User: The target is an HhH-GPD domain-containing protein from Planctomycetota: MNLSREKIIEYSKRYDAGFKGTPDELIEKKLKIWFRDHRYLDRQNFIKLGLWKSARQEKNYKSKENDNITVKEITGFALSTKSEKARIESLMVLKGVSWSVASVILHFAFPDEYPILDFRAIESLGWEQPKDYDFQFWQKYVSELRKLAKKYNVSLRELDKALWSYSKESLKNPSRQLRS

The starting design is a 63-residue minibinder: VLSLADRFSDRLIVEFLKYRRLRRSNPSYRGRDFDENDPAVRALRDYFDDFRRSGGSYDRRFR

Modelled complex:
């Protein structure tokens, strides 16, 4: 994707138009309100967040192993620690949580610090898709998106919406469900 | 005051959280990697038990 502030704004608006009036739009609004007052997730909001990102892991999000105590403990630790590695890796202890879902938790808690990791965003950057995500790749992705958001004076969320919509509309990738 | 991540490796913290999850879902589970008599295991348990009891410390609802 050839980036400019105008293209980022345009494709971010295309994302919003596609999701207006959907259940996912409502979930995003409720999660933003939740994180205004909390630095953890309860079980209910964790399940909503997971389904917002990917329905494929619904059975795992709803596992009894993700009970309310476990969800609050793990997300509370992840959002309070200063260790970037412990932060994202502890989140993946929750059933159904991969790098992508963990990035969503971090993004909603700290929207100006963490972008959402998504296959479509990687594709729009023109990067080679890694076989497996790891911490080194996560750090590279975070660093690049922070740099681009600053360069074009846009939020991380505006940027990720634009990259996602560009991939969906311009690159026609059928694999989006594999990005949980 | 040192954070938990300054006192323990990230790998150990992550594995301990897996252990706690498994113990809650299966009370008969006995992971031999976490000896309850080990002072380090006690410190980890106490940290997360205190975190659980002080759930309001992460609840920033305004009054």

Where do they meet?

Model: The binder's first two helices cover a helical face of the target that includes Glu73, Phe77 and Val93, while its tail reaches the target's loop around Arg39 and Tyr40. All structures and outcomes here are computed, with no experimental confirmation. The template, meaning the best binder so far, receives each set of mutations.

User: Give me a call on tyrosine in place of Leu17 with histidine in place of Phe62: keep, cut, or indifferent?

Model: Cut; predicted binding worsens sharply, and no reliable pose emerges. Leu17 nestles against the target's Glu73, Ile74 and Val93, whereas Phe62 has no stable contact. Crowding by tyrosine is the likelier cause, though neither mutation is tested alone.

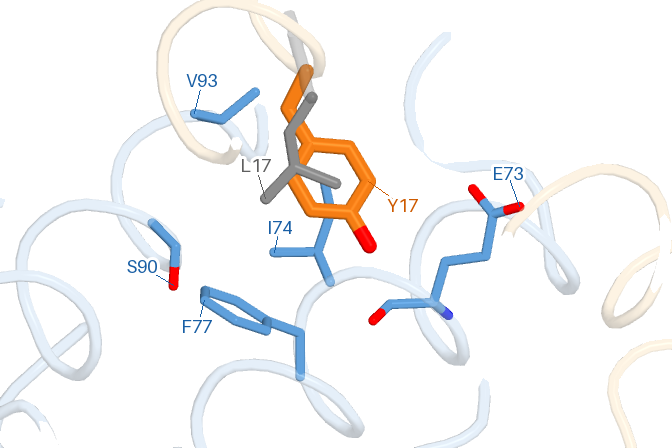
Tyrosine in place of Leu17 near the target's Glu73, Ile74 and Val93, with the old side chain gray, the new one orange and target residues blue. These views use one predicted model apiece and draw its polar contacts as dashes; a bond that most other predictions lack is treated as absent in the text.

User: What consequence do leucine in place of Ala5, glutamate in place of Lys18, lysine in place of Tyr47 and histidine in place of Phe51 have?

Model: Predicted binding becomes weaker. Lys47 loses the tyrosine's contact with the target's Phe77, and His51 retains the target's Gly76 but not Glu73. Thinner hydrophobic cover may be responsible.

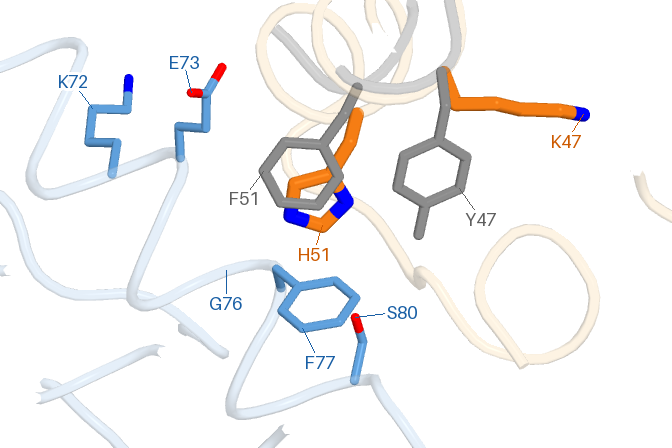
Histidine in place of Phe51 and lysine in place of Tyr47, by the target's Glu73, Gly76 and Phe77.

User: Would methionine in place of both Leu4 and Leu17, phenylalanine in place of Arg24 and glutamine in place of Arg60 hurt the grip?

Model: No, modelled binding holds about steady, though the pose shifts. Flexible Met17 fits against the target's Ile74, Phe77 and Val93. Phe24 gives up the arginine's salt bridge to the target's Glu73 and meets Lys64 and Glu65 instead, while Gln60 disengages. Gains and losses may cancel, and the template stays.

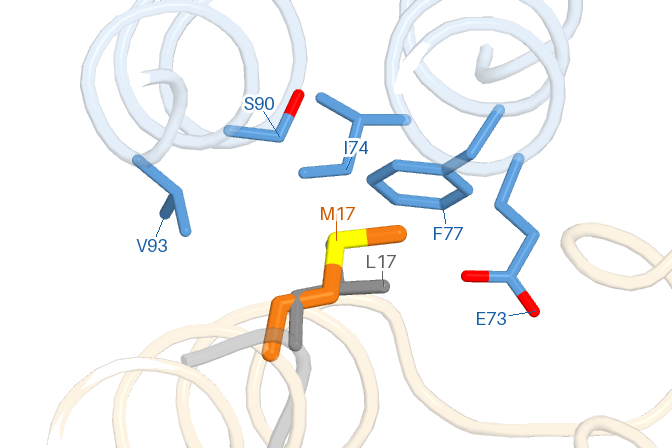
Methionine in place of Leu17 among the target's Ile74, Phe77 and Val93.

User: Would methionine in place of Leu4, asparagine in place of Arg20, leucine in place of Tyr58 and arginine in place of Phe62 strengthen the grip?

Model: No, the predicted grip weakens. Short, neutral Asn20 cannot reproduce the salt bridge to the target's Glu73. Leu58 still touches the target's Tyr40, but its backbone hydrogen bond with Arg39 is gone. Either loss could matter.

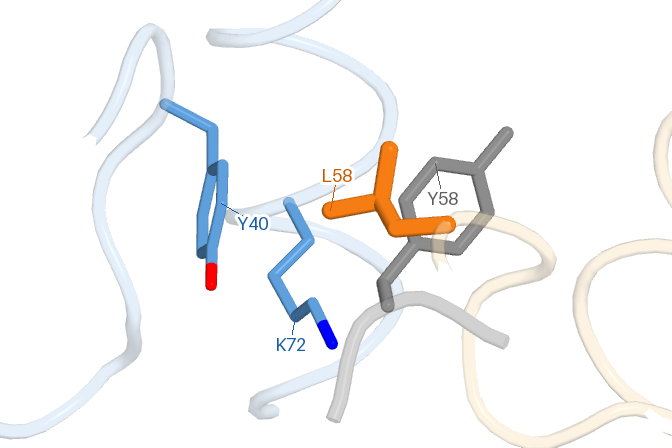
Leucine in place of Tyr58 near the target's Tyr40 and Lys72, with the old binder laid onto the new pose.

User: Keep, cut, or indifferent on phenylalanine in place of Leu4 with glutamate in place of Arg20?

Model: Cut; computed binding is far worse. Phe4 loses the leucine's contact with the target's Phe77. Glu20 breaks the salt bridge to the target's Glu73, and probably adds repulsion between like charges.

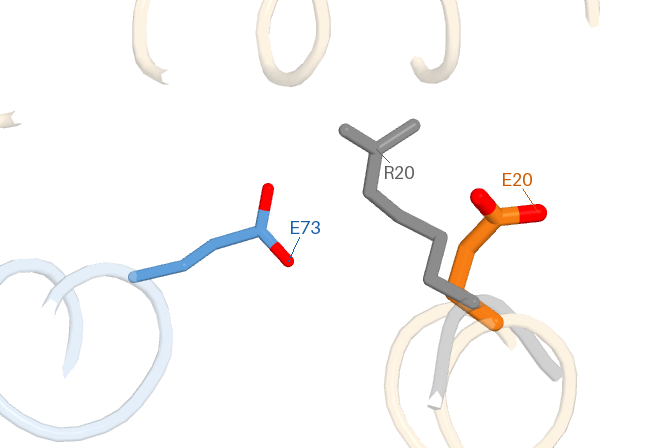
Glutamate in place of Arg20, with the target's Glu73.

User: What follows from lysine in place of Arg20 and isoleucine in place of Arg52?

Model: Binding is predicted to weaken. Lys20 preserves the salt bridge to the target's Glu73 but not arginine's broader contact. Ile52 meets that same glutamate, and the binder's Asp49 now lies close to it. Both may make the surroundings less welcoming to a negative charge.

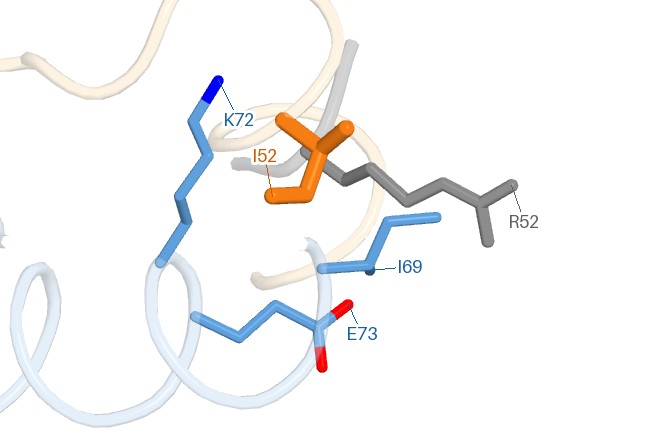
Isoleucine in place of Arg52 beside the target's Ile69 and Glu73.

User: Would leucine in place of Ile13, tyrosine in place of both Val14 and Arg21, and asparagine in place of Phe48 hurt?

Model: Yes, predicted binding falls steeply, leaving no dependable pose. In the template, Ile13 and Phe48 touch the target's Phe77, and Val14 its Glu89 and Ser90. Arg21 forms a salt bridge with the target's Glu65 and a hydrogen bond to the Val93 backbone. With so much disturbed, no single cause stands out.

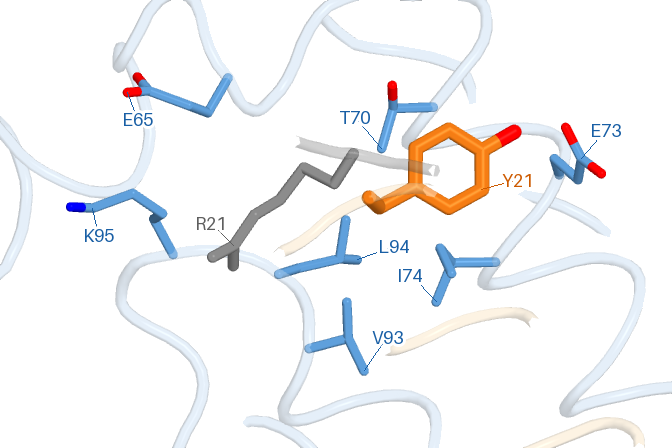
Tyrosine in place of Arg21 near the target's Glu65, Thr70 and Val93.

User: Would serine in place of Asp10, tryptophan in place of Leu17, aspartate in place of Arg21 and valine in place of Tyr47 strengthen binding?

Model: No, it is predicted to be much weaker, with the binder's placement uncertain. Tryptophan may overfill the leucine's space, and Asp21 would bring negative charge toward the target's Glu65. Asp10's hydrogen bond to the target's Ser83 is also at risk.

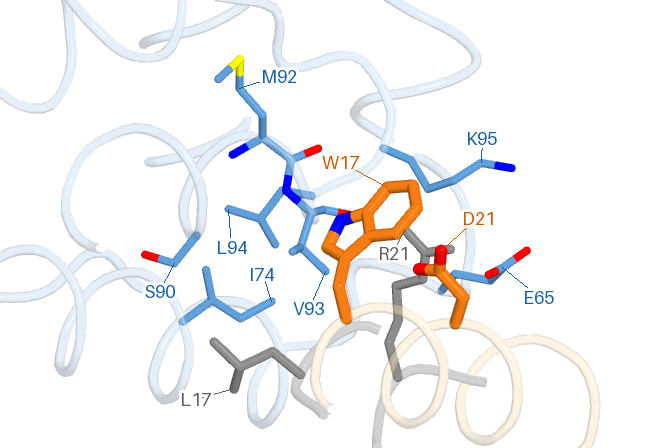
Aspartate in place of Arg21 and tryptophan in place of Leu17, laid onto the earlier pose near the target's Glu65, Ile74 and Val93.

User: What is your call on isoleucine in place of Leu17, phenylalanine in place of Leu22, glutamine in place of Tyr47 and tyrosine in place of Phe51?

Model: Cut; modelled binding drops heavily, and no pose is trustworthy. Isoleucine branches nearer the backbone than leucine, so it may fit poorly against the target's Ile74 and Val93. However, positions 47 and 51 also become more polar, which could contribute.

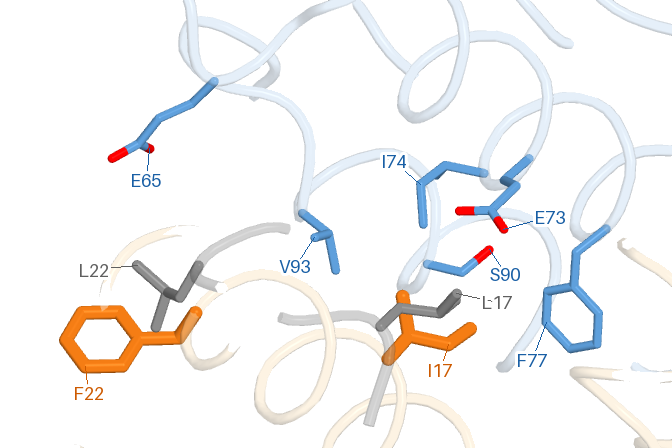
Isoleucine in place of Leu17 and phenylalanine in place of Leu22, with the target's Glu65, Ile74 and Val93.

User: What is the consequence of methionine in place of Lys18, glutamine in place of Arg21, leucine in place of Phe51 and glutamate in place of Arg60?

Model: Predicted binding becomes far weaker, without a settled pose. Neutral Gln21 cannot form a salt bridge with the target's Glu65. Every replacement of Arg21 so far accompanies a collapse, which suggests it matters, although other mutations always come along.

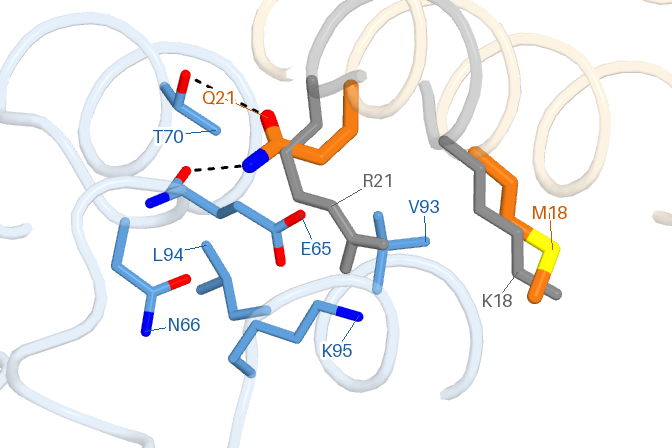
Glutamine in place of Arg21 and methionine in place of Lys18, near the target's Glu65, Val93 and Lys95.

User: Would isoleucine in place of Ala5 and arginine in place of Lys18 hurt?

Model: No, computed binding is essentially unchanged, so the template stands. Arg18 rests on the target's Val93 as lysine does, conserving a long, positively charged side chain. Ile5 makes no lasting contact, and the alanine only grazes the target anyway.

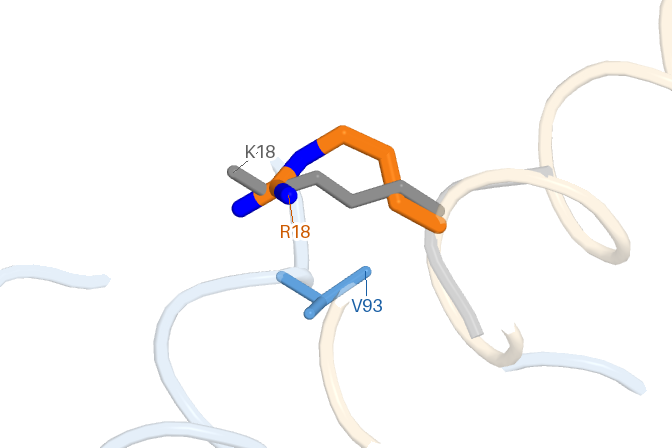
Arginine in place of Lys18 beside the target's Val93.

User: Would methionine in place of Leu4, proline in place of Lys18, lysine in place of Arg20 and tryptophan in place of Phe62 tighten the grip?

Model: No, the predicted grip loosens greatly, and no convincing pose remains. Lys18 lies within the first helix, against the target's Val93. Proline lacks the backbone amide hydrogen a helix needs, so it may distort this central binding element.

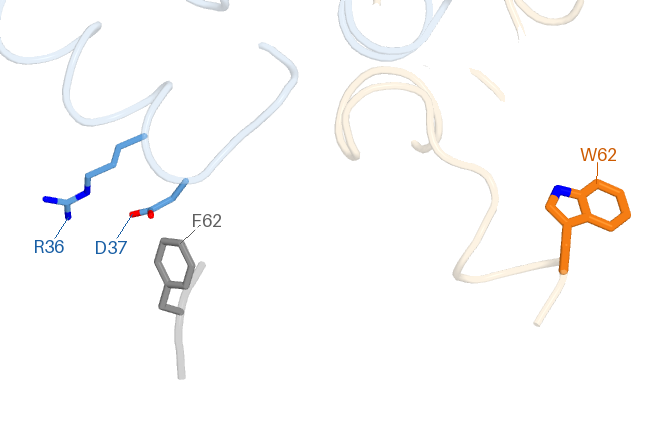
Tryptophan in place of Phe62, laid onto the earlier pose with the target's Arg36 and Asp37.

User: Keep, cut, or indifferent on tyrosine in place of Val14, isoleucine in place of both Lys18 and Tyr58, and valine in place of Arg20?

Model: Cut; predicted binding is much worse and the pose unresolved. Val20 cannot pair with the target's Glu73, and Tyr14 may be too bulky beside the target's Glu89 and Ser90. Their separate effects are unknown.

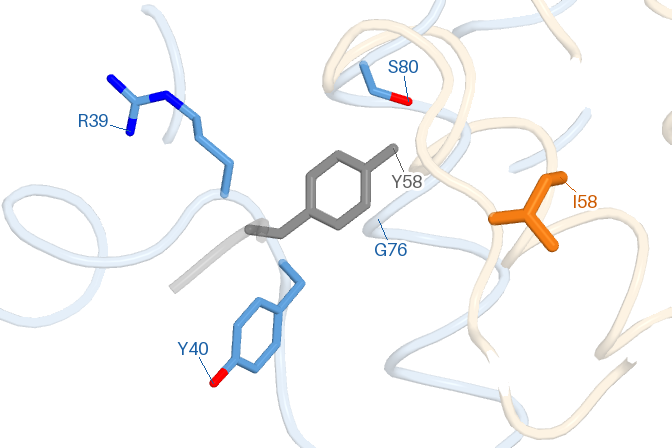
Isoleucine in place of Tyr58, laid onto the earlier pose near the target's Arg39, Tyr40 and Ser80.

User: What do methionine in place of Phe51 and phenylalanine in place of Gly56 do to binding?

Model: Predicted binding becomes stronger, and this mutant is the new template. Met51 keeps contact with the target's Glu73 and Gly76 and adds Phe77. Gly56 has no stable contact, whereas Phe56 lies against the target's Tyr40, Lys72 and Glu73. Extra buried surface plausibly explains the gain, though the credit cannot be divided.

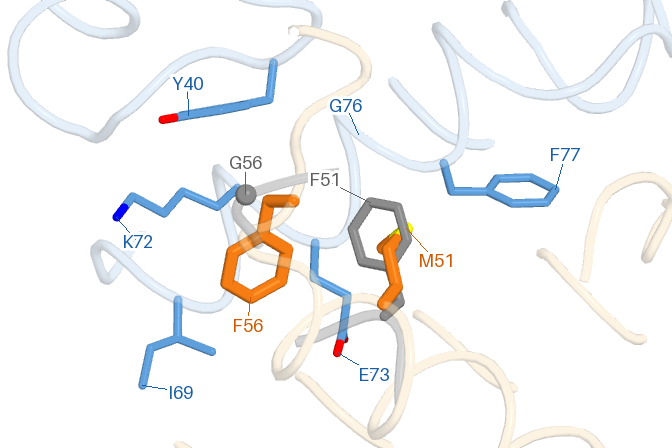
Methionine in place of Phe51 and phenylalanine in place of Gly56, by the target's Tyr40, Lys72, Glu73 and Phe77.

User: Would serine in place of Asp59 and phenylalanine in place of Arg61 hurt this template?

Model: Yes, they are expected to weaken binding. Neither original residue holds the target steadily in this template. Phe61 brushes the target's Ser80, and the binder's Phe62 gains contact with the target's Leu79 and Ser80, so the contacts do not explain the decline.

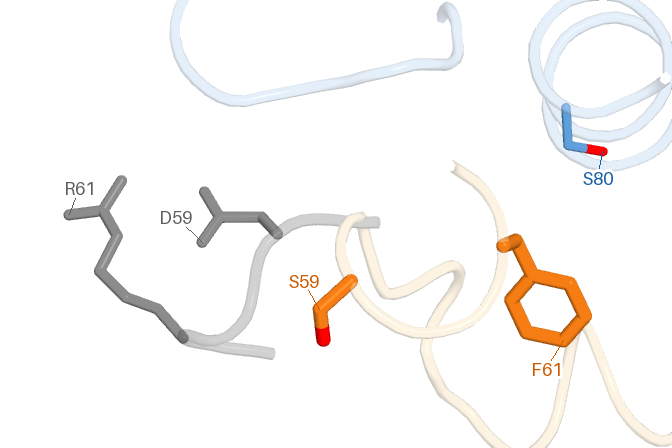
Phenylalanine in place of Arg61 and serine in place of Asp59, with the target's Ser80 and the old binder laid onto the new pose.

User: Would leucine in place of Lys18 and phenylalanine in place of Tyr58 strengthen the grip?

Model: No, the modelled grip is far weaker. Leu18 still touches the target's Val93, and position 58, unengaged in the template, now meets the target's Arg39. The cause is not evident from the contacts, though losing the charge at 18 or the hydroxyl at 58 could matter.

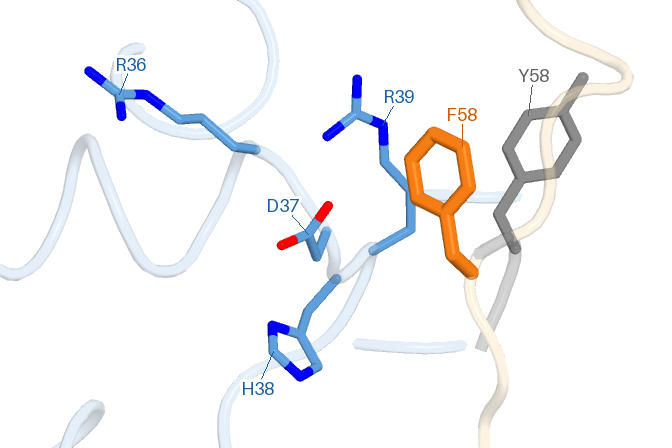
Phenylalanine in place of Tyr58 near the target's His38 and Arg39.

User: What is your call on isoleucine in place of Val14, aspartate in place of Glu15, serine in place of Gly31 and glutamine in place of Arg52?

Model: Keep; predicted binding improves, and all four mutations enter the template. Ile14 retains contact with the target's Glu89 and Ser90, and the binder's Leu17 gains the target's Phe77. Gln52 only skims the target's Ile69, while Asp15 and Ser31 make no stable contact. A snugger first helix is possible, but no mutation is isolated.

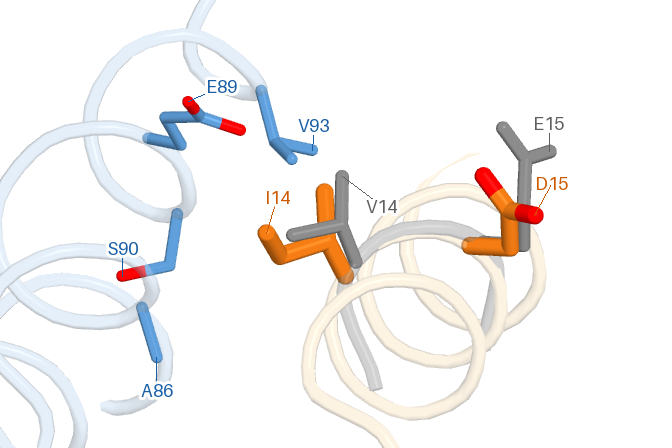
Isoleucine in place of Val14 and aspartate in place of Glu15, near the target's Glu89 and Ser90.

User: Which design is best overall?

Model: That last mutant, which carries Ile14, Asp15, Ser31, Met51, Gln52 and Phe56. It has a confidently modelled interface and is predicted to bind far better than the start: VLSLADRFSDRLIIDFLKYRRLRRSNPSYRSRDFDENDPAVRALRDYFDDMQRSGFSYDRRFR

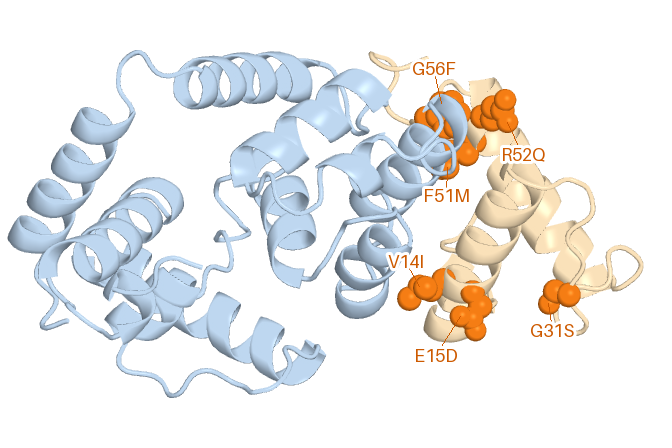
The final complex, with the target pale blue, the binder pale orange and side chains that differ from the start as orange spheres.

User: What does this target want from a binder?

Model: The predictions favor hydrophobic cover for the target's Phe77, supplied by the binder's Leu4, Ile13, Leu17, Phe48 and Met51, with Phe56 extending toward the target's Tyr40. Binder position 17 suits leucine or perhaps methionine, 14 a modest aliphatic residue, and 18 lysine or arginine.

They also favor arginines at binder positions 20 and 21, paired with the target's Glu73 and Glu65. The binder's Arg24 joins that network but seems more replaceable, and Asp10 hydrogen-bonds to the target's Ser83.

Since mutations come in groups, the cautions are inferences: avoid aromatic rings at binder positions 14 and 17, acidic or neutral replacements at 20 and 21, polar residues at 47, 48 and 51, and proline within the first helix. Extra tail contacts alone do not promise better predicted binding.